The target is an ANTAR domain-containing protein from Streptomyces.

Target sequence: MRSEAEDIAGRPGTVAEPQPAPAVPDREERLRLLQEEIAQLRHAIASRPVIDQARGILMATHCCTSEEAWAILREASQLSNTKLRLVATALVTGTRPDAPPPPPPIRTALRAALAHHLPEA

Starting nanobody, numbered sequentially along the chain: EVQLLESGGGLVQPGGSLRLSCAASGRSLSNFDMAWFRQAPGKERELVSEIFSSGTTNYADSVKGRFTISRDNSKNTLYLQMNSLKPEDTAVYYCNALGWARRRLLEYWGQGTLVTVSS

The two are predicted to dock like this:
Amino acid sequence: MRSEAEDIAGRPGTVAEPQPAPAVPDREERLRLLQEEIAQLRHAIASRPVIDQARGILMATHCCTSEEAWAILREASQLSNTKLRLVATALVTGTRPDAPPPPPPIRTALRAALAHHLPEA
Amino acid sequence: EVQLLESGGGLVQPGGSLRLSCAASGRSLSNFDMAWFRQAPGKERELVSEIFSSGTTNYADSVKGRFTISRDNSKNTLYLQMNSLKPEDTAVYYCNALGWARRRLLEYWGQGTLVTVSS
Repeated sequence: MRSEAEDIAGRPGTVAEPQPAPAVPDREERLRLLQEEIAQLRHAIASRPVIDQARGILMATHCCTSEEAWAILREASQLSNTKLRLVATALVTGTRPDAPPPPPPIRTALRAALAHHLPEA
Repeated sequence: EVQLLESGGGLVQPGGSLRLSCAASGRSLSNFDMAWFRQAPGKERELVSEIFSSGTTNYADSVKGRFTISRDNSKNTLYLQMNSLKPEDTAVYYCNALGWARRRLLEYWGQGTLVTVSS
């Protein structure tokens, strides 16, 4: 398939910009370009692994390092006898307003892991 | 904002009883999972008991049958009734709240109350 560097869709030299550009695109064209970039960034964020999303939640809520967040999730997985991806999914889902909290065994394991890895203040 | 304040600790003889309280202020914790931890000198903090927002309880094996956790949501208060106390129960006891709110995992700790079991 095509490389990310170029599109070889049939014309030699490929079509450059859609037209000879006026000096500065008008506001509507610039807004459309920004909206397109936002959509692309949102897609990239949505395809991140759920484990990385769960680490981010712990880092934000408990002001811990990336390594500490990883250790907390790994211990919670071990204590709950639940695959790491499933623990991470429960944590990520549980931050949604329309979703139930994680199952009790995972909540107990998270509490224990947080207390073990994060010293008070 | 949110504060947890433990009380009820003190000096008691082996076989005695104490009731710990944890009063919460700043928000209702009725939908939080509440817990008691303890930490003896030179040891790690350990989970003693927890009560989920559903009312389901859990106890460490070392306290099962002697300690009873309960909560009164109308008073926003968590309790631990400790009976048949032993010297090995000597520790600082901490109140803990863990909950899910506003797209966030929320955790609060109290400052602790000292329980000493000694003749």

All structures and binding changes here are computational predictions, not experimental observations.

The first design makes the mutation R104I in the binder's CDR3, where the arginine only grazes the target's T95. Predicted binding after R104I is on par with that of the running best, which remains the starting nanobody. The isoleucine brushes the target's T61 and T95, so neither side chain seems to contribute much.

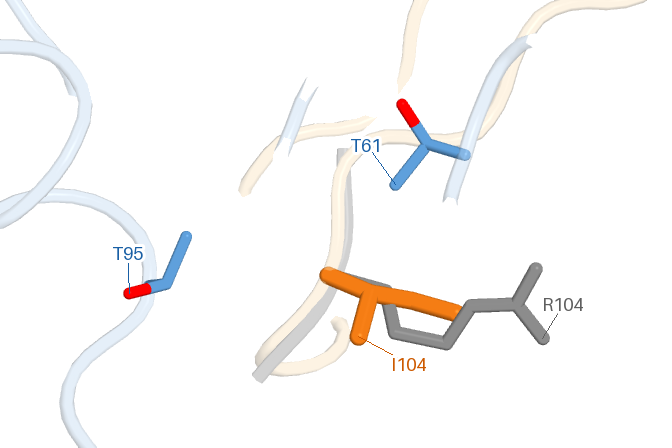
R104I beside the target's T61 and T95, with the old side chain in gray, the new one in orange and target residues in blue. Dashes in these pictures mark polar contacts in a single prediction; some don't hold up in repeat predictions, and the text doesn't count them.

W100L changes a CDR3 tryptophan that lies against the target's L91, G94, T95, P101, P102, R107 and L110. Should this mutation be made, recognition of the target is predicted to deteriorate sharply. The variant has no reliable placement on the target. Leucine is hydrophobic too, but it probably cannot cover this broad patch as a flat aromatic ring does.

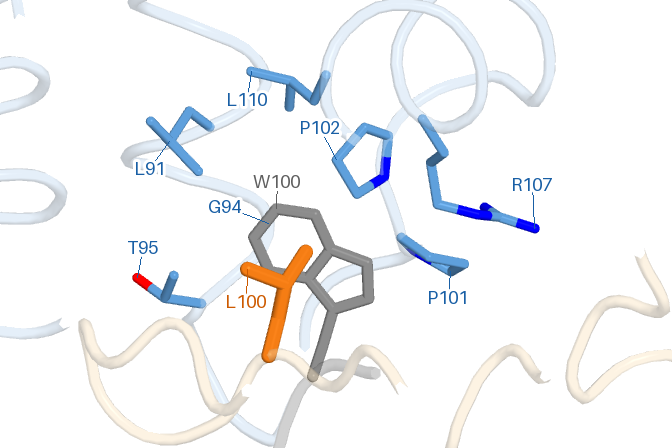
W100L with the target's L91, G94, T95, P101, P102, R107 and L110.

Next, D33W is paired with R103Q. The binder's D33, in CDR1, forms a salt bridge with the target's R107 and a backbone hydrogen bond to R111. In CDR3, R103 hydrogen-bonds to the target's T95, backbone to backbone, and rests on P97. Against the running best, the pair likely loses on binding by a wide margin. No convincing complex emerges. The lost salt bridge is a plausible cause, though the two mutations cannot be separated here.

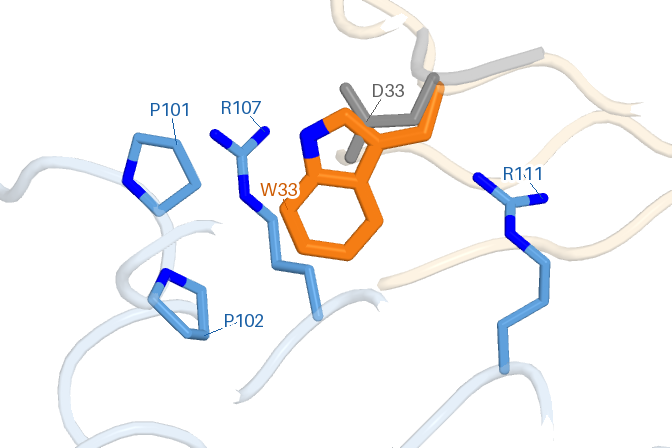
D33W laid onto the earlier design's pose, near the target's P101, P102, R107 and R111.

Another design combines F52W with W100F. The binder's F52, in CDR2, sits against the target's P104 and R107, while W100 covers the patch around the target's L91 and L110. Swap in both and the nanobody is predicted to end up a much weaker binder. Its position on the target becomes uncertain. One ring grows while the other shrinks, and this design alone cannot say which matters.

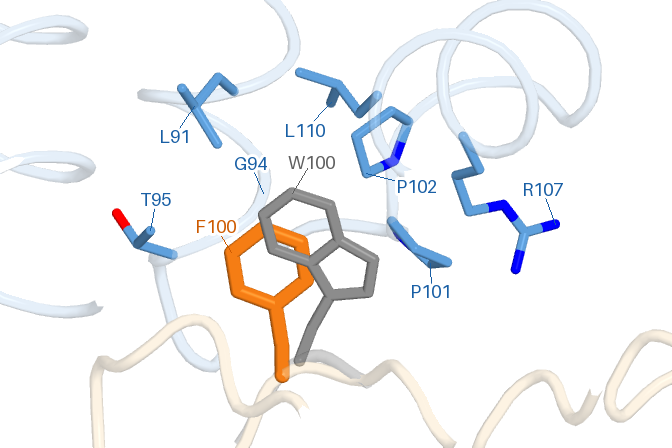
W100F laid onto the earlier design's pose, with target residues including L91, P101, P102, R107 and L110.

E50A replaces a CDR2 glutamate that touches and hydrogen-bonds to the target's T108 and forms a salt bridge with R111. For this variant, the computed affinity declines steeply. There is no dependable binding pose. Alanine offers neither charge nor a hydrogen-bonding side chain, so it presumably leaves that arginine short of a partner.

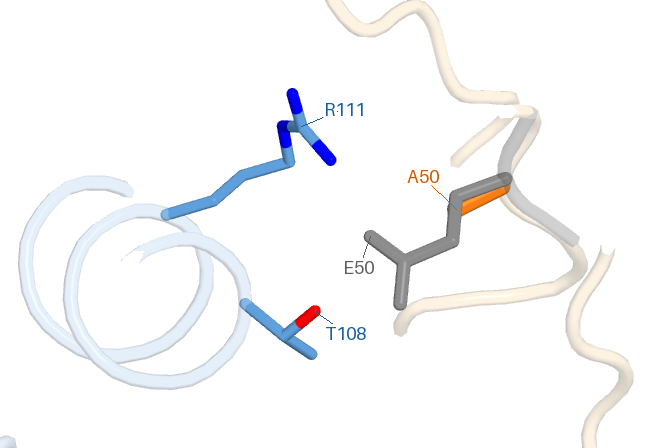
E50A with the target's T108 and R111.

D33E lengthens the binder's salt-bridge partner for the target's R107 by one carbon. Predicted binding after D33E is far worse than that of the running best. The model cannot settle on a complex. Since the charge is unchanged, geometry is the likely issue: the shorter aspartate seems to hold its carboxylate just where it is needed.

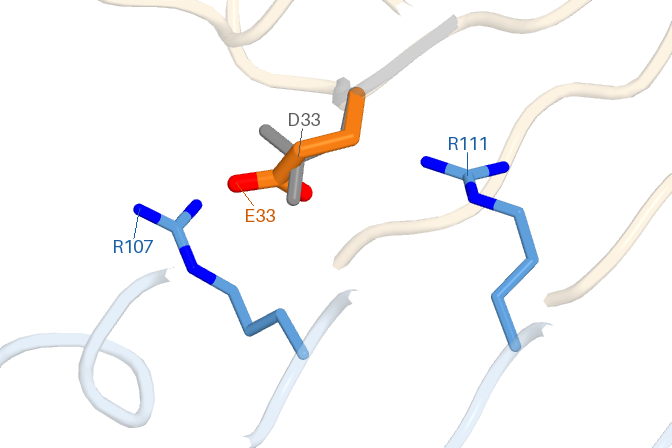
D33E laid onto the earlier design's pose, beside the target's R107 and R111.

N96L alters a CDR3 asparagine that hydrogen-bonds to the target's R111. With this mutation, recognition of the target is expected to deteriorate badly. No trustworthy pose results. Leucine is close to asparagine in size but cannot accept a hydrogen bond, which suggests that the arginine needs a polar neighbor here.

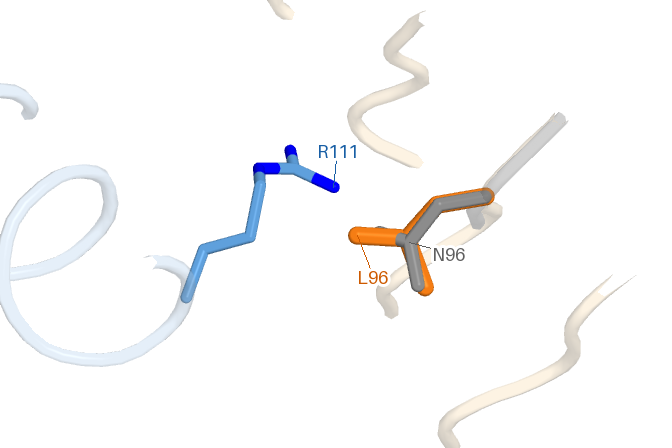
N96L laid onto the earlier design's pose, next to the target's R111.

L105F and E107L come together in CDR3. Both original residues lean on the target's H62, and the glutamate also hydrogen-bonds to it. Against the running best, this design likely loses on binding. The binder's F105 reaches the target's L58, H62, L91 and L114, and its L107 touches H62 and L114. Elsewhere, the binder's N96 settles against the target's R111, while F52 slips off the target's R107. The wider hydrophobic contact may come at the cost of overall fit, but neither mutation can be singled out.

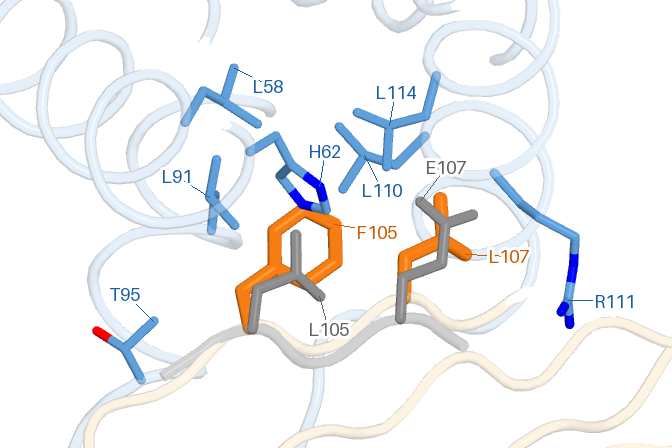
L105F and E107L with target residues including L58, H62, L91 and L114.

L98P changes a CDR3 leucine that rests against the target's R111. Swap in proline and the model predicts a far weaker binder. It finds no clear way to dock the variant. Proline has less reach and restricts the backbone, so it may both give up the contact and distort the loop.

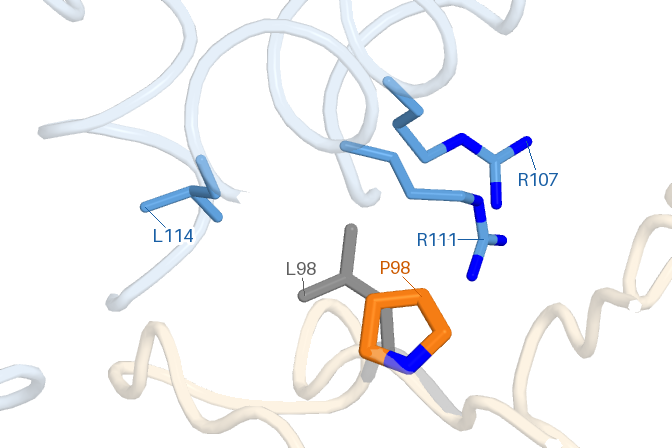
L98P laid onto the earlier design's pose, with the target's R107, R111 and L114.

L98E puts an acid in place of the same leucine beside the target's R111. For this variant, the predicted affinity drops heavily. Again the pose is unresolved. An acid near an arginine sounds attractive, but R111 already pairs with the binder's E50. Position 98 probably serves as a nonpolar surface for the arginine to lie against.

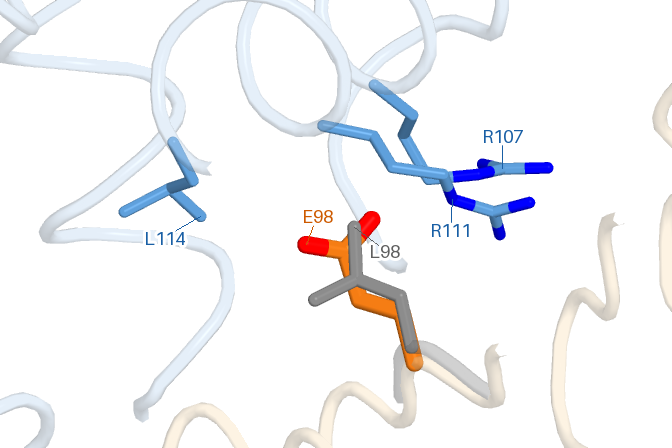
L98E with the target's R107, R111 and L114.

The following design joins N96L and R104I, replacing the binder's hydrogen-bond partner for the target's R111 and the arginine that skims T95. Modelled binding after both mutations is much worse than that of the running best. No credible complex forms. N96L did the same alone and R104I was neutral, so the asparagine's loss is the likely cause.

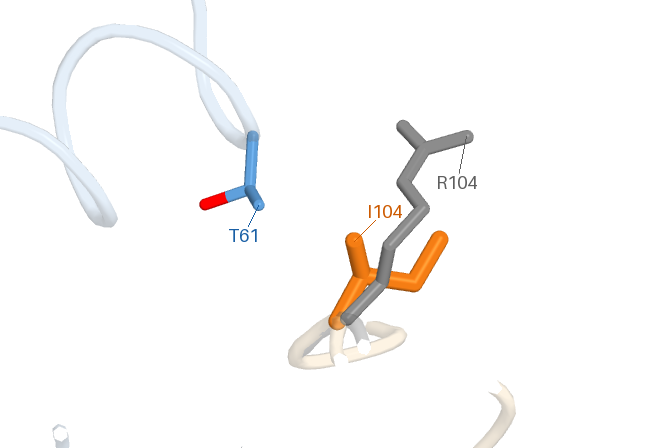
R104I, from the design that also carries N96L, near the target's T61.

F52W now appears by itself, enlarging the binder's ring that meets the target's P104 and R107. Should it be made, recognition is predicted to deteriorate severely. The binder has no well-defined placement, perhaps because tryptophan is too bulky for the spot. This is enough to account for the earlier result with F52W and W100F, leaving the effect of W100F open.

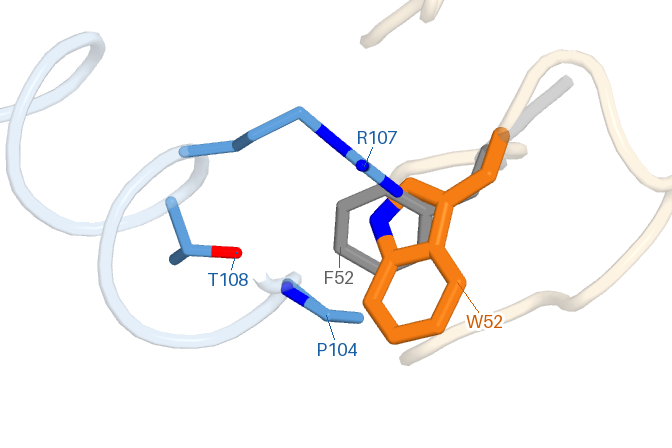
F52W with the target's P104, R107 and T108.

S53L changes a CDR2 serine that has no lasting contact with the target. Against the running best, S53L likely loses on binding. The leucine makes no lasting contact either, so the interface contacts do not explain the loss.

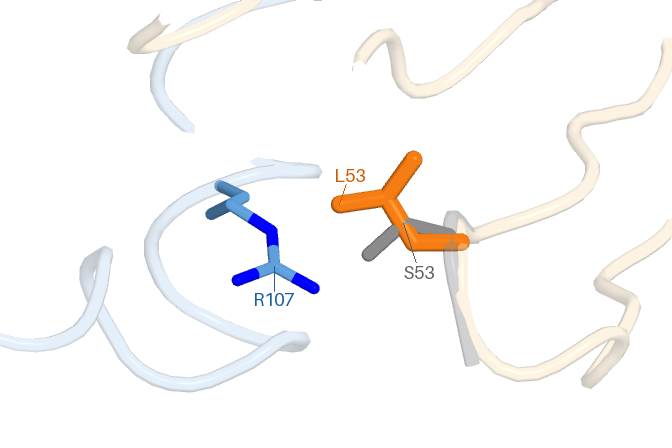
S53L with the target's R107.

R102P replaces a CDR3 arginine that makes no consistent contact with the target. Swap it in and the nanobody is predicted to end up a stronger binder, making this the new running best. The binder's new proline rests on the target's P97. It adds a nonpolar contact and may also steady the loop in a shape that suits the target.

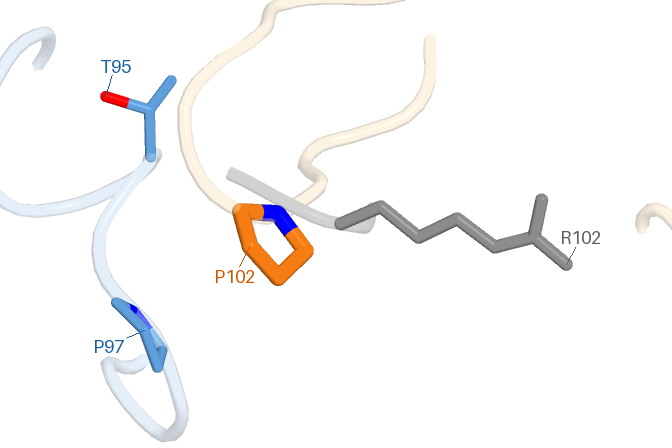
R102P with the target's T95 and P97.

On top of R102P, R104A trims a binder arginine that now skims the target's T61 and T95. For this variant, the computed affinity improves, and the mutation is carried forward. Alanine lightly touches the target's I57, T61 and T95, and the binder's framework W109 picks up the target's A121. Isoleucine was neutral here in the starting design, so small size may matter more than removing the charge, perhaps by letting the loop settle.

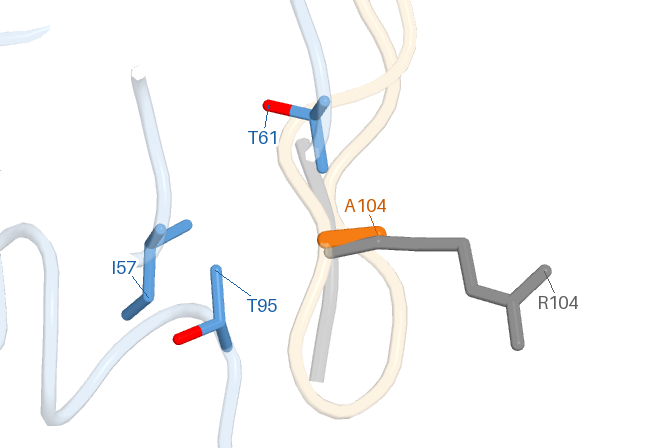
R104A with the target's I57, T61 and T95.

E50Q turns the binder's glutamate, which engages the target's T108 and R111, into a neutral amide. Predicted binding after E50Q is far worse than that of the running best. Glutamine keeps the hydrogen bond to T108 but loses the salt bridge, and the binder's D33 and F52 no longer nestle against the target's R107. Together with E50A, this points to negative charge as the essential feature.

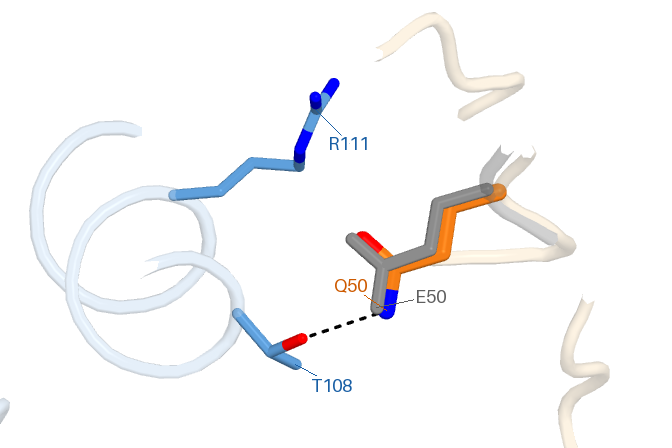
E50Q with the target's T108 and R111.

N58F changes a CDR2 asparagine that just brushes the target's T108. With this mutation, recognition is expected to continue essentially unaltered, and the running best stays as it is. The phenylalanine finds no stable contact, apparently sitting too far toward the rim to help.

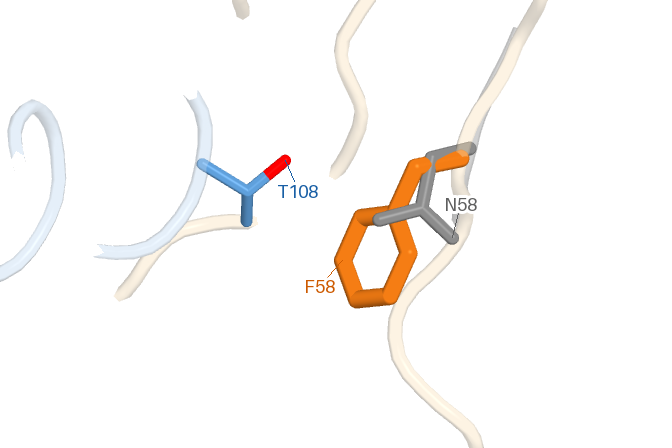
N58F with the target's T108.

D33L puts a hydrophobic side chain in place of the binder's aspartate that pairs with the target's R107. Against the running best, D33L likely loses on binding, and heavily. The docking is again uncertain. Leucine is branched like aspartate but uncharged, so with D33E in mind, this position seems to need both the charge and the short reach.

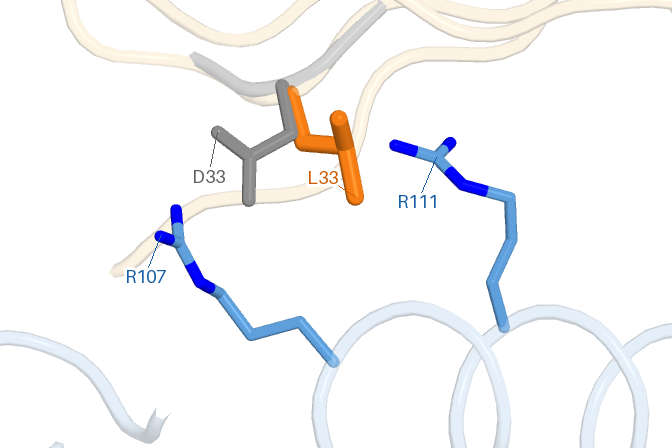
D33L laid onto the earlier design's pose, beside the target's R107 and R111.

W100F is paired with E107F, both in CDR3. The binder's W100 covers the patch around the target's L91 and L110, while its E107 hydrogen-bonds to the target's H62 and touches L114. Swap in both and the predicted result is a stronger binder, which becomes the running best. The binder's F100 keeps the tryptophan's contacts apart from T95, and its F107 leaves H62 to lie on the target's R111, L114 and A115. The binder's L98 also gains the target's R107, and L105 gains L58 and L110. The loop appears to fit more snugly against the target's helices, though the credit belongs to the pair.

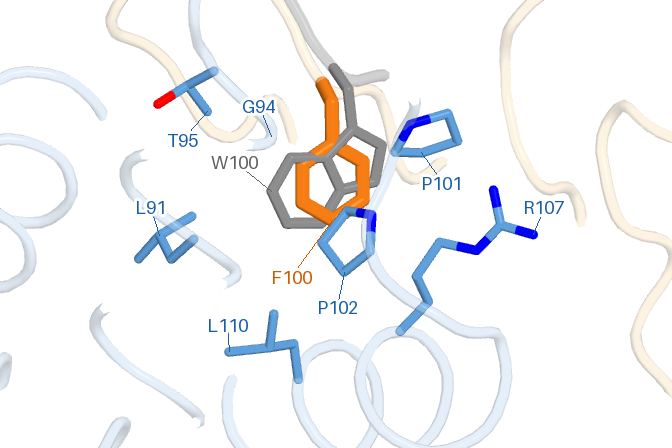
W100F, from the design that also carries E107F, with target residues including L91, P101, P102, R107 and L110.

The best design overall carries W100F, R102P, R104A and E107F, all in CDR3. It has a confidently modelled interface and is predicted to bind far better than the starting nanobody.

Final sequence: EVQLLESGGGLVQPGGSLRLSCAASGRSLSNFDMAWFRQAPGKERELVSEIFSSGTTNYADSVKGRFTISRDNSKNTLYLQMNSLKPEDTAVYYCNALGFAPRALLFYWGQGTLVTVSS

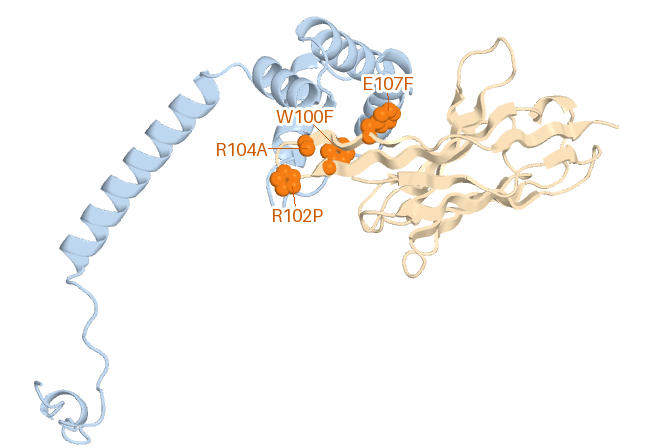
The whole final complex, with the target in pale blue, the binder in pale orange and the side chains that differ from the start as orange spheres.

Above all, the predictions favor a binder that accommodates the target's R107 and R111. That means aspartate at binder position 33, glutamate at 50 and a hydrogen-bonding asparagine at 96, with F52 and L98 supplying nonpolar surfaces. The framework's F37 and W109 add contact with the target's A115.

In CDR3, the predictions favor an aromatic ring at binder position 100 for the patch around the target's L91 and L110. Phenylalanine serves well there when paired with phenylalanine at 107, which covers the target's L114 and A115. They also favor proline at 102 against the target's P97, a small residue at 104, and the original leucine at 105 among the target's L58, L91, L110 and L114.

The changes they disfavor are neutralizing either acid, lengthening D33, enlarging F52, putting leucine at 53, 96 or 100, and putting proline or an acid at 98. The modelled gains come from refining CDR3 while leaving the polar network around the target's arginines intact.